Client: The target is the Nostoc type II restriction enzyme NspV: TILTIEALRTEAAIFSAAESIHPEPLLYGVTDGKAVGTYIEQKFRLYLKEHYEFVQGNSASGIDFPGLLVDVKVTSIRQPQSSCPFKSARQKIFGLGYSLLIFVYDKIDNSTNRTATLNILHTIYVSAERTADFQMTRGIRNILANEGNKDDLIAFMSDRNLPVDEIEAGNVADEILRNPPMQGFLTISNALQWRLQYGRVIERAGQEDGILTVYRNNP

The starting antibody Fv, numbered sequentially along each chain: VH: QVQLVESGGGVVQPGRSLRLSCTASGFTFSDYAMHWVRQAPAKGLEWVAVIWYDGSNKYYADSVKGRFTFSRDNSQDTLYLQLNSLRPEDTAVYYCARHPFYSGSKYGAFDIWGQGTMVTVSS VL: AIRMTQSPSSFSASTGDRVTITCRASQDISSYVAWYQQKSGKAPKFLIYAASTLQSGVPSRFSGSGSGTDFTLTINSLQSEDFATYYCQQYYSTPYTFGQGTRVEIT

Folding the sequences together gives this model.
Amino acid sequence: TILTIEALRTEAAIFSAAESIHPEPLLYGVTDGKAVGTYIEQKFRLYLKEHYEFVQGNSASGIDFPGLLVDVKVTSIRQPQSSCPFKSARQKIFGLGYSLLIFVYDKIDNSTNRTATLNILHTIYVSAERTADFQMTRGIRNILANEGNKDDLIAFMSDRNLPVDEIEAGNVADEILRNPPMQGFLTISNALQWRLQYGRVIERAGQEDGILTVYRNNP
Amino acid sequence: QVQLVESGGGVVQPGRSLRLSCTASGFTFSDYAMHWVRQAPAKGLEWVAVIWYDGSNKYYADSVKGRFTFSRDNSQDTLYLQLNSLRPEDTAVYYCARHPFYSGSKYGAFDIWGQGTMVTVSS
Amino acid sequence: AIRMTQSPSSFSASTGDRVTITCRASQDISSYVAWYQQKSGKAPKFLIYAASTLQSGVPSRFSGSGSGTDFTLTINSLQSEDFATYYCQQYYSTPYTFGQGTRVEIT
């Protein structure tokens, strides 16, 4: 069966529920979030391979499901964030260029039994147009709502230290005027790589168009 | 056909070293965590070590920790177990075994085993 | 580590017999038990996982049951190829541990 985004979301919910109750003895004592994340991504990909056909990604291709333009992110509820490669400053305004499927876990070790449980508390799908930076898009949309001009947009981007030169700032400002961005819901920090923070999408899942609750383990 | 083939066993004196290999074929090797399990003569099975599918994490039984080193080369579909400071109680047939490639209720069971390689440690 | 205790350690049986092997865990391990068959000079063969689910290709005369601490492997109508040593294994926590084995011999 060819994998679709609808099937991906359905299967992610089933996977999240099943994996929340199984012992994970190989995760006992593992404190490295990247190791936990890679482990979950591997299990999910193999889970899908049993019934679905899809183009598989790797770290070199940049995203996990390139045929669907979806990337999987796995993060702890205690500090829900991850990184991704910087491709363009435009990503803070217009989005990453792909959608996100985010698994948010709480890993609980049991030292008596020498095993762990990987509690997936939230699984969230964020459509590509919602992956832009919240503050950047809010400020831009406010400028546009008050009939601001190109110079106002350039000044705002400079004030927020968007990493663009003068020529690119002008090009981006022209693009904003032609195609106003949607409100983004990530927090994206300026760094050598993008640091993506997911607190807002966890809070707003199911309440915003394009930010979908795939799974929630409500205590 | 899915196959695991161990090699490198032999007879050695206590304190010496051996290196065991396990070559995989017929499946996508880099999808699987892999294990070593040993069986002493006239004894039961003893789990020895596991290595994650990408080699990033390794765990050892207490009886071998600090003496044995597990590694993998996914480009050659091969596992290695370096056996250092060998003791007579390490005498066993050593099997490599495959961890199923997906999660769920099979996780931790061993679905494919090699034929084993014999290590004898005696003076 | 979780101890797995099998009983009996051995017994004799005839073809056609119903054979029951038990395995007791030293703590609650839910259903995370596998069973293996090992013939002399050969590697173990995977039979059952999750206490009761047969691996693909295993004859239906094999069945497993149990949960918690007590587990059973049953062979209905023993066949000549079933004379072997059987091991249970817990995969609830590391280190993974096996029972000591049960040898099924021909009468």

Consultant: All structures and binding outcomes here are predictions, without experimental support.

Client: VH Phe101 rests against target Leu46. How does Phe101→Tyr compare with the start?

Consultant: Its predicted affinity falls slightly short. Tyrosine keeps that contact, but VH Tyr102 loses its own with Leu46, a possible cause. The start remains the template, the best design so far.

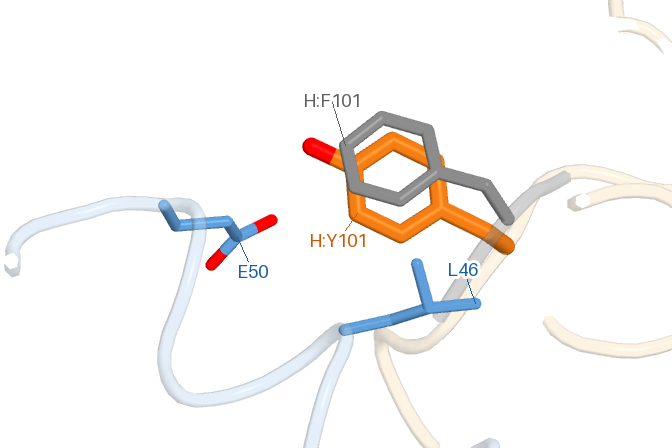
VH Phe101→Tyr near target Leu46 and Glu50, with the old side chain gray, the new orange and target residues blue. Dashes in these pictures mark polar contacts in a single prediction; the discussion ignores those that don't recur across predictions.

Client: Better, worse or tie: VH Phe101→Leu with VH Pro100→Gly, where proline has no steady contact?

Consultant: Far worse in prediction, with no reliable binding pose. Glycine may loosen a loop that proline braces.

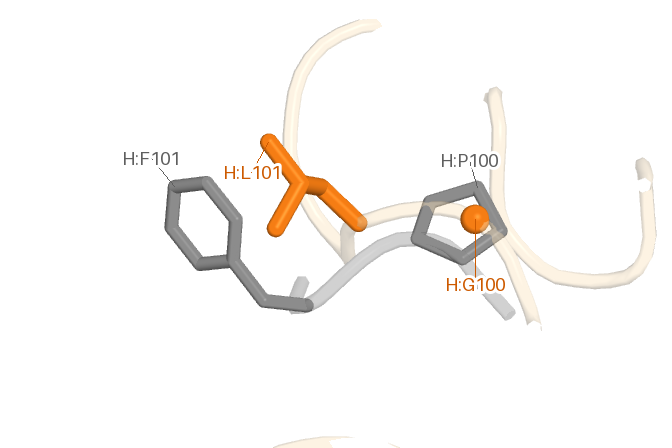
VH Pro100→Gly and Phe101→Leu, with the old binder overlaid on the new pose.

Client: What is expected of VH Gly104→His with VL Thr94→Lys? Glycine grazes target Glu19 and His22; threonine grazes target Pro25, Leu26 and Arg114.

Consultant: Binding is likely much impaired. The candidate finds no convincing placement, perhaps because one or both larger side chains crowd the interface.

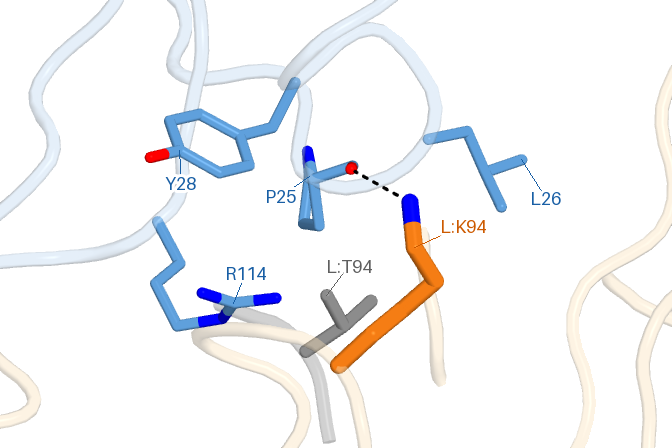
VL Thr94→Lys near target Pro25, Leu26 and Arg114.

Client: Does VH Phe101→Leu hurt alongside VH Lys106→Arg? That lysine has no regular partner.

Consultant: No, the pair is predicted to help slightly, and becomes the template. Leucine meets target Tyr39, arginine forms a salt bridge with target Glu50, and VH Ser103 reaches target Phe15. Either swap could be responsible.

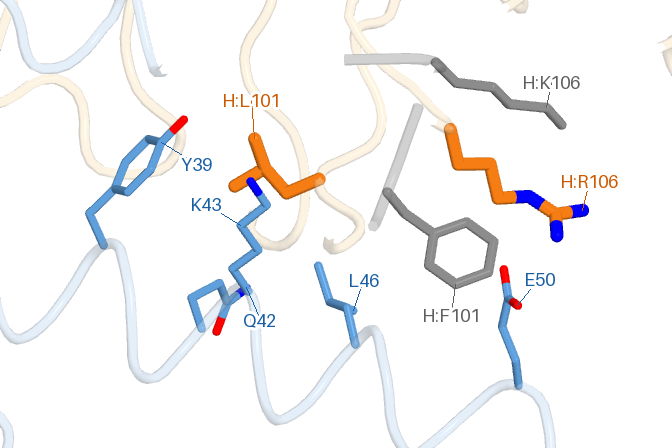
VH Phe101→Leu and Lys106→Arg near target Tyr39, Leu46 and Glu50.

Client: How does VH Ala33→Trp with VH Arg106→Lys compare? Alanine only brushes target Leu26, while arginine holds that bridge.

Consultant: It closely matches the template in predicted affinity. Tryptophan covers target Leu26, Tyr39 and Gln42, but the bridge and two hydrogen bonds to the target backbone disappear, plausibly cancelling the gain.

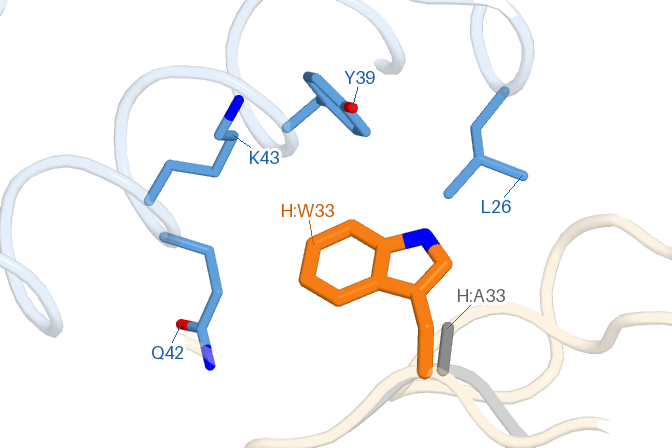
VH Ala33→Trp near target Leu26, Tyr39 and Gln42.

Client: How would you tag VH Ala33→Tyr, Trp52→Ser and Arg106→Lys? The tryptophan lies against target Leu26, Leu27, Val30, Ala35 and Tyr39.

Consultant: Far worse, as modelled, with no dependable pose. Serine probably cannot cover that hydrophobic patch, though its effect is not isolated.

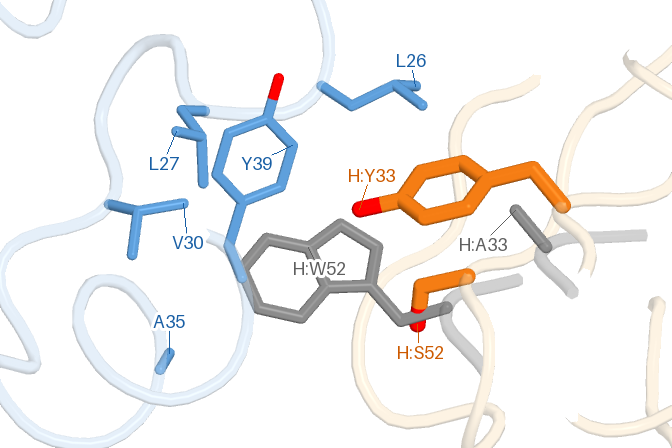
VH Trp52→Ser and Ala33→Tyr near target Leu26, Leu27, Val30 and Tyr39.

Client: What should I expect from VH Arg106→Tyr alone, replacing target Glu50's partner?

Consultant: Likely much weaker binding, and the pose is uncertain. Losing the bridge may matter, but lysine can serve without it, so the bulky, uncharged ring is also suspect.

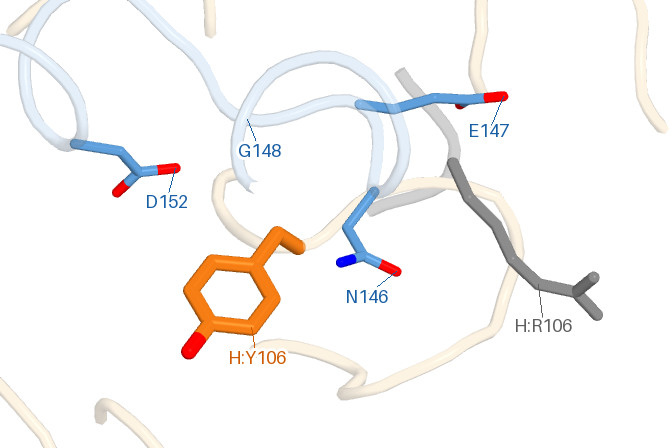
VH Arg106→Tyr near target Asn146, Glu147 and Asp152, with the old binder overlaid on the new pose.

Client: Is it harmful to pair VH Ala33→Phe, beside target Leu26, with VH Arg106→Lys?

Consultant: No, it is predicted to help, and becomes the template. Phenylalanine presses on target Leu26 and Tyr39, and VH Leu101 reaches target Leu46, although the bridge goes. Only position 33 distinguishes this from the tryptophan candidate, suggesting the smaller ring fits better.

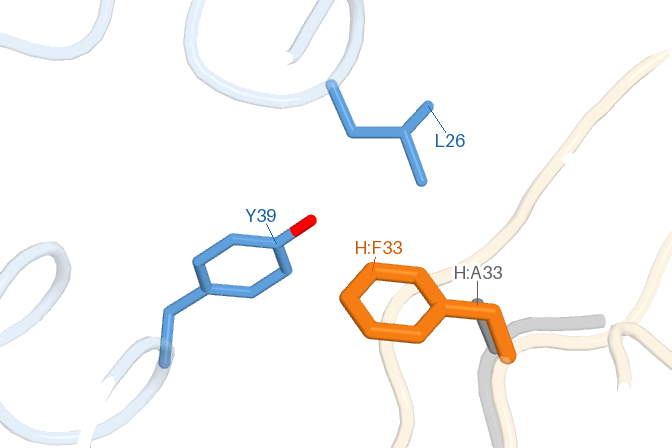
VH Ala33→Phe near target Leu26 and Tyr39.

Client: How does VH Phe33→Ala, removing that ring, compare when joined by VL Ala50→Trp at a position without steady contact?

Consultant: Its predicted binding falls far short, with no trustworthy pose. Lost packing, added bulk or both could explain it.

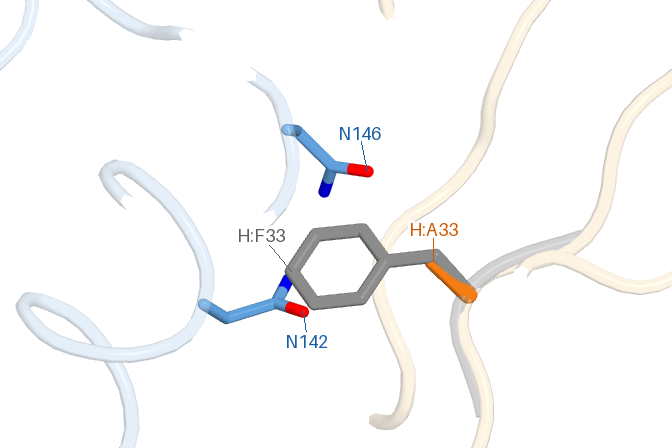
VH Phe33→Ala near target Asn142 and Asn146, with the old binder overlaid on the new pose.

Client: Better, worse or tie: VH Phe33→Tyr, VH Gly108→Asp and VL Tyr96→Phe? Glycine has no steady partner; VL Tyr96 sits against target Pro25.

Consultant: A predicted tie, so the template stays. VH Tyr33 keeps target Leu26 but loses Tyr39, and aspartate finds no partner. VL Phe96 still meets target Pro25, suggesting the hydroxyl is dispensable there.

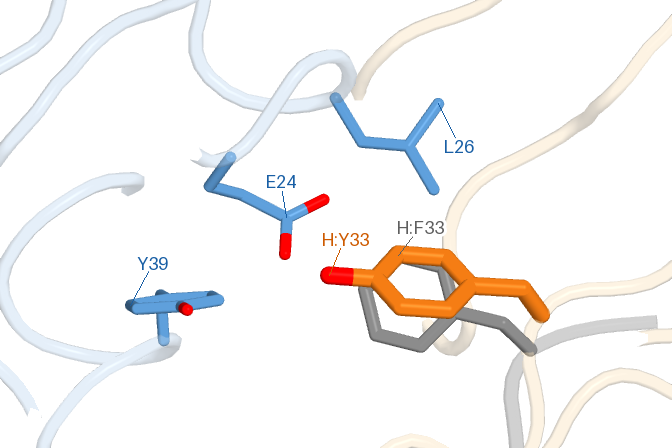
VH Phe33→Tyr near target Glu24, Leu26 and Tyr39.

Client: What is expected of VH Phe33→Ala with VH Leu101→Ile? The ring touches target Leu26 and Tyr39, the leucine target Leu46.

Consultant: Binding is likely greatly impaired. Alanine merely skims target Leu26, and isoleucine target Gln42, Lys43 and Leu46. Thinner hydrophobic packing at both sites is the probable cause.

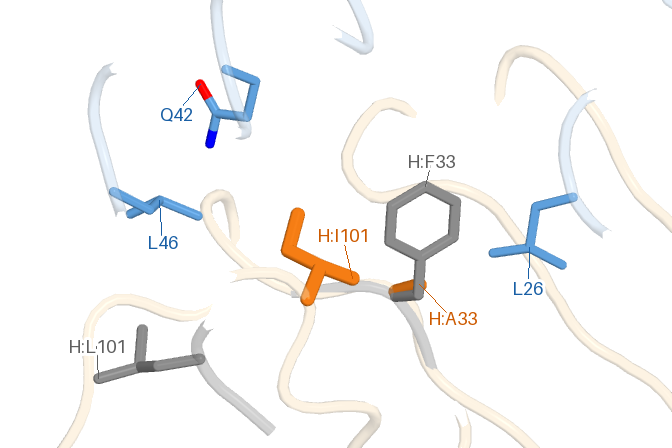
VH Phe33→Ala and Leu101→Ile near target Leu26, Gln42 and Leu46, with the old binder overlaid on the new pose.

Client: Does VH Phe33→Ala with VH Trp52→Phe hurt? The tryptophan currently covers target Leu27, Ala35 and Tyr39.

Consultant: Yes, the predicted loss is large, and no clear pose emerges. Shrinking both side chains may leave the hydrophobic patch poorly covered.

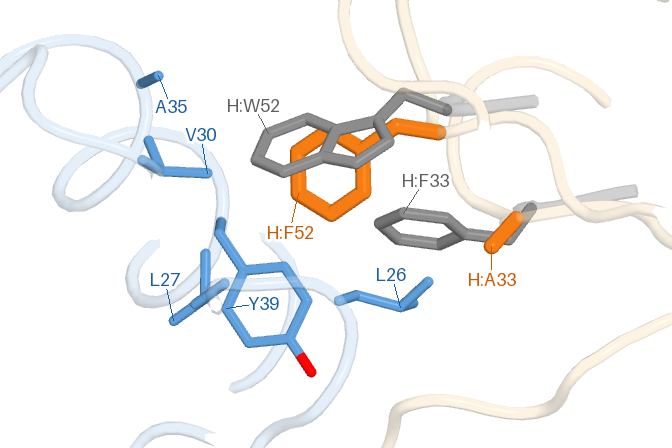
VH Phe33→Ala and Trp52→Phe near target Leu26, Leu27, Ala35 and Tyr39.

Client: How does a candidate with VH Asn57→Ile, His99→Tyr and Ser103→Met, plus VL Ser30→Arg and Tyr96→Phe, compare? VH His99 and Ser103 graze target Leu26 and Tyr47 respectively, VL Tyr96 meets target Pro25, and the others lack steady contacts.

Consultant: It is predicted to outperform the template, and replaces it. VH Ile57 packs against target Val30, and VH Tyr99 against target Leu26. VL Arg30 contacts target Pro23 and hydrogen-bonds to the backbone of target Ile21. Methionine just brushes target Glu50, and phenylalanine keeps Pro25. Broader coverage probably helps, but no single swap can take credit.

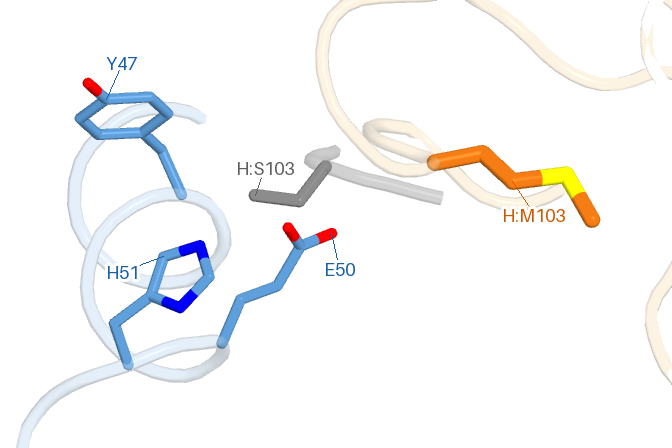
VH Ser103→Met near target Tyr47, Glu50 and His51.

Client: Which tag suits VH Tyr99→His, Tyr102→Arg and Ser105→Leu? The first tyrosine touches target Leu26, the second target Lys43, Tyr47 and Glu50; serine skims target His22.

Consultant: A computed tie, leaving the template unchanged. Arginine bridges to target Glu50, while histidine and leucine only graze target Leu26 and His22. The charge pair may offset lost packing.

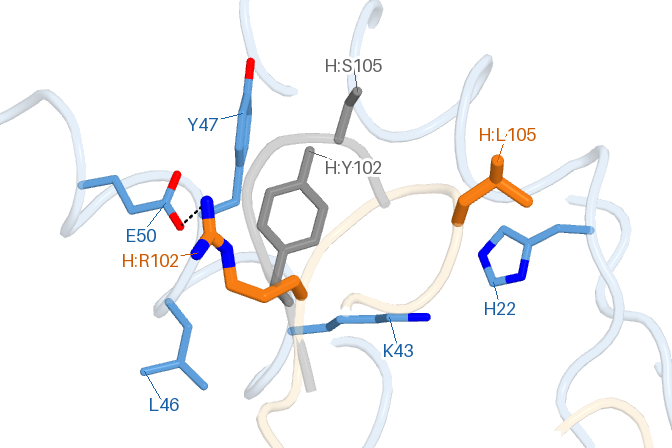
VH Tyr102→Arg and Ser105→Leu near target His22, Tyr47 and Glu50.

Client: What is the outlook for VH Tyr99→His with VL Thr94→Val? The threonine's backbone hydrogen-bonds to target Arg114.

Consultant: Expected binding is comparable, so neither is kept. Valine trades that bond for packing on target Pro25, perhaps compensating for histidine's lighter touch on target Leu26.

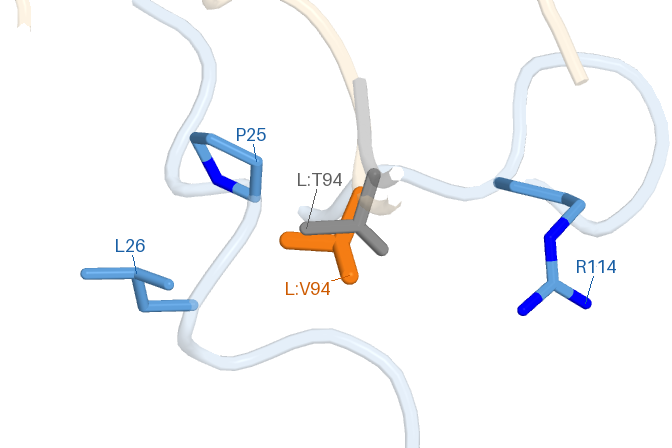
VL Thr94→Val near target Pro25, Leu26 and Arg114.

Client: Does VH Tyr102→Arg alone hurt, given the ring's contacts with target Lys43, Tyr47 and Glu50?

Consultant: No, it is predicted to help, and becomes the template. Arginine forms a salt bridge with target Glu50, while VH Met103 and Ser105 gain contact with target Glu19 and His22. A complementary charge apparently suits this spot better than a ring.

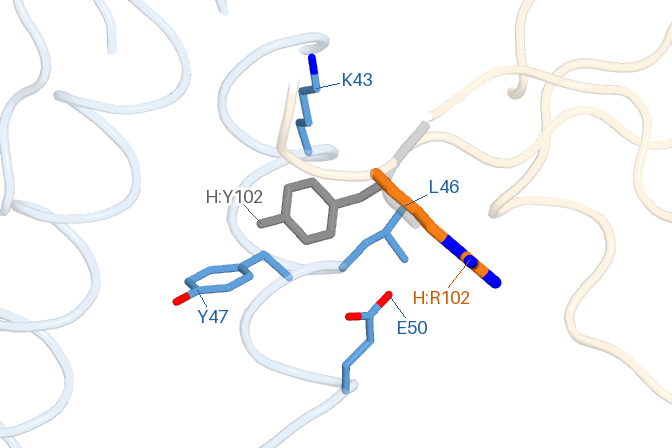
VH Tyr102→Arg near target Lys43, Tyr47 and Glu50.

Client: How do VH Tyr99→His, Ser105→Pro and Lys106→Asp together compare? Tyrosine meets target Leu26, serine target His22, and lysine nothing steadily.

Consultant: Predicted affinity falls slightly short. Proline keeps target His22, aspartate stays unpaired, and histidine scarcely reaches target Leu26, which may explain the dip.

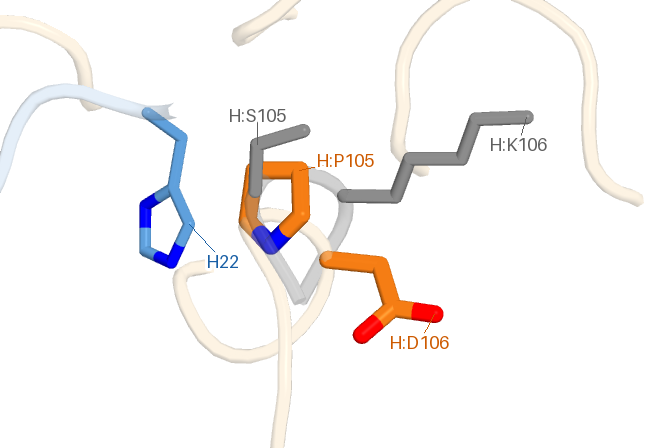
VH Ser105→Pro and Lys106→Asp near target His22.

Client: Better, worse or tie: VH Tyr99→Arg and Arg102→Tyr, replacing partners of target Leu26 and Glu50?

Consultant: Far worse in prediction. VH Arg99 bridges to target Glu24, and VH Tyr102 lies against target Lys43, Leu46 and Tyr47. These seemingly cannot repay the tyrosine's lost Leu26 packing and the broken Glu50 bridge.

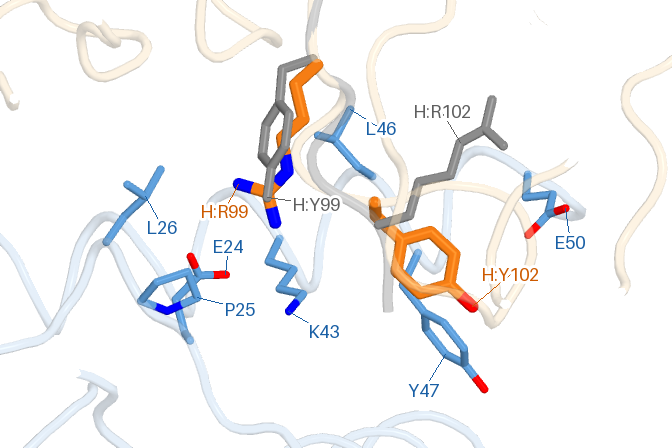
VH Tyr99→Arg and Arg102→Tyr near target Glu24, Leu26, Tyr47 and Glu50.

Client: Which candidate is best overall?

Consultant: The template that the lone VH Tyr102→Arg swap produces: VH: QVQLVESGGGVVQPGRSLRLSCTASGFTFSDYFMHWVRQAPAKGLEWVAVIWYDGSIKYYADSVKGRFTFSRDNSQDTLYLQLNSLRPEDTAVYYCARYPLRMGSKYGAFDIWGQGTMVTVSS VL: AIRMTQSPSSFSASTGDRVTITCRASQDIRSYVAWYQQKSGKAPKFLIYAASTLQSGVPSRFSGSGSGTDFTLTINSLQSEDFATYYCQQYYSTPFTFGQGTRVEIT

It carries VH Phe33, Ile57, Tyr99, Leu101, Arg102 and Met103, plus VL Arg30 and Phe96, and is predicted to bind far better than the start.

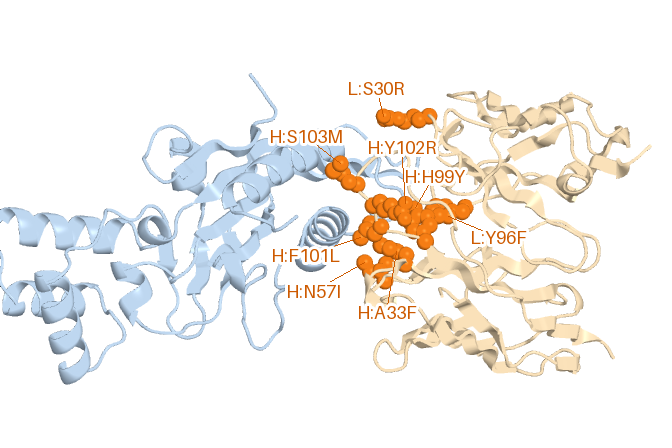
The final complex, with the target pale blue, the binder pale orange and side chains differing from the start as orange spheres.

Client: What does this target want from a binder?

Consultant: The predictions favor hydrophobic cover over target Leu26, Leu27, Val30 and Tyr39, supplied by rings at VH 33, 52 and 99, with VH Ile57 alongside. They also favor leucine at VH 101 against target Leu46, and arginine at VH 102 opposite target Glu50. In the final model, VH Asp31 pairs with target Arg45 and Lys49, VH Met103 covers target Phe15 and Ala18, and VL rings at 32, 92 and 96 flank target Pro23 and Pro25.

They disfavor tyrosine at VH 106. On evidence from combined swaps only, they also argue against shrinking VH 33 or 52, arginine at VH 99, glycine at VH 100, and extra bulk at VH 104 or VL 50.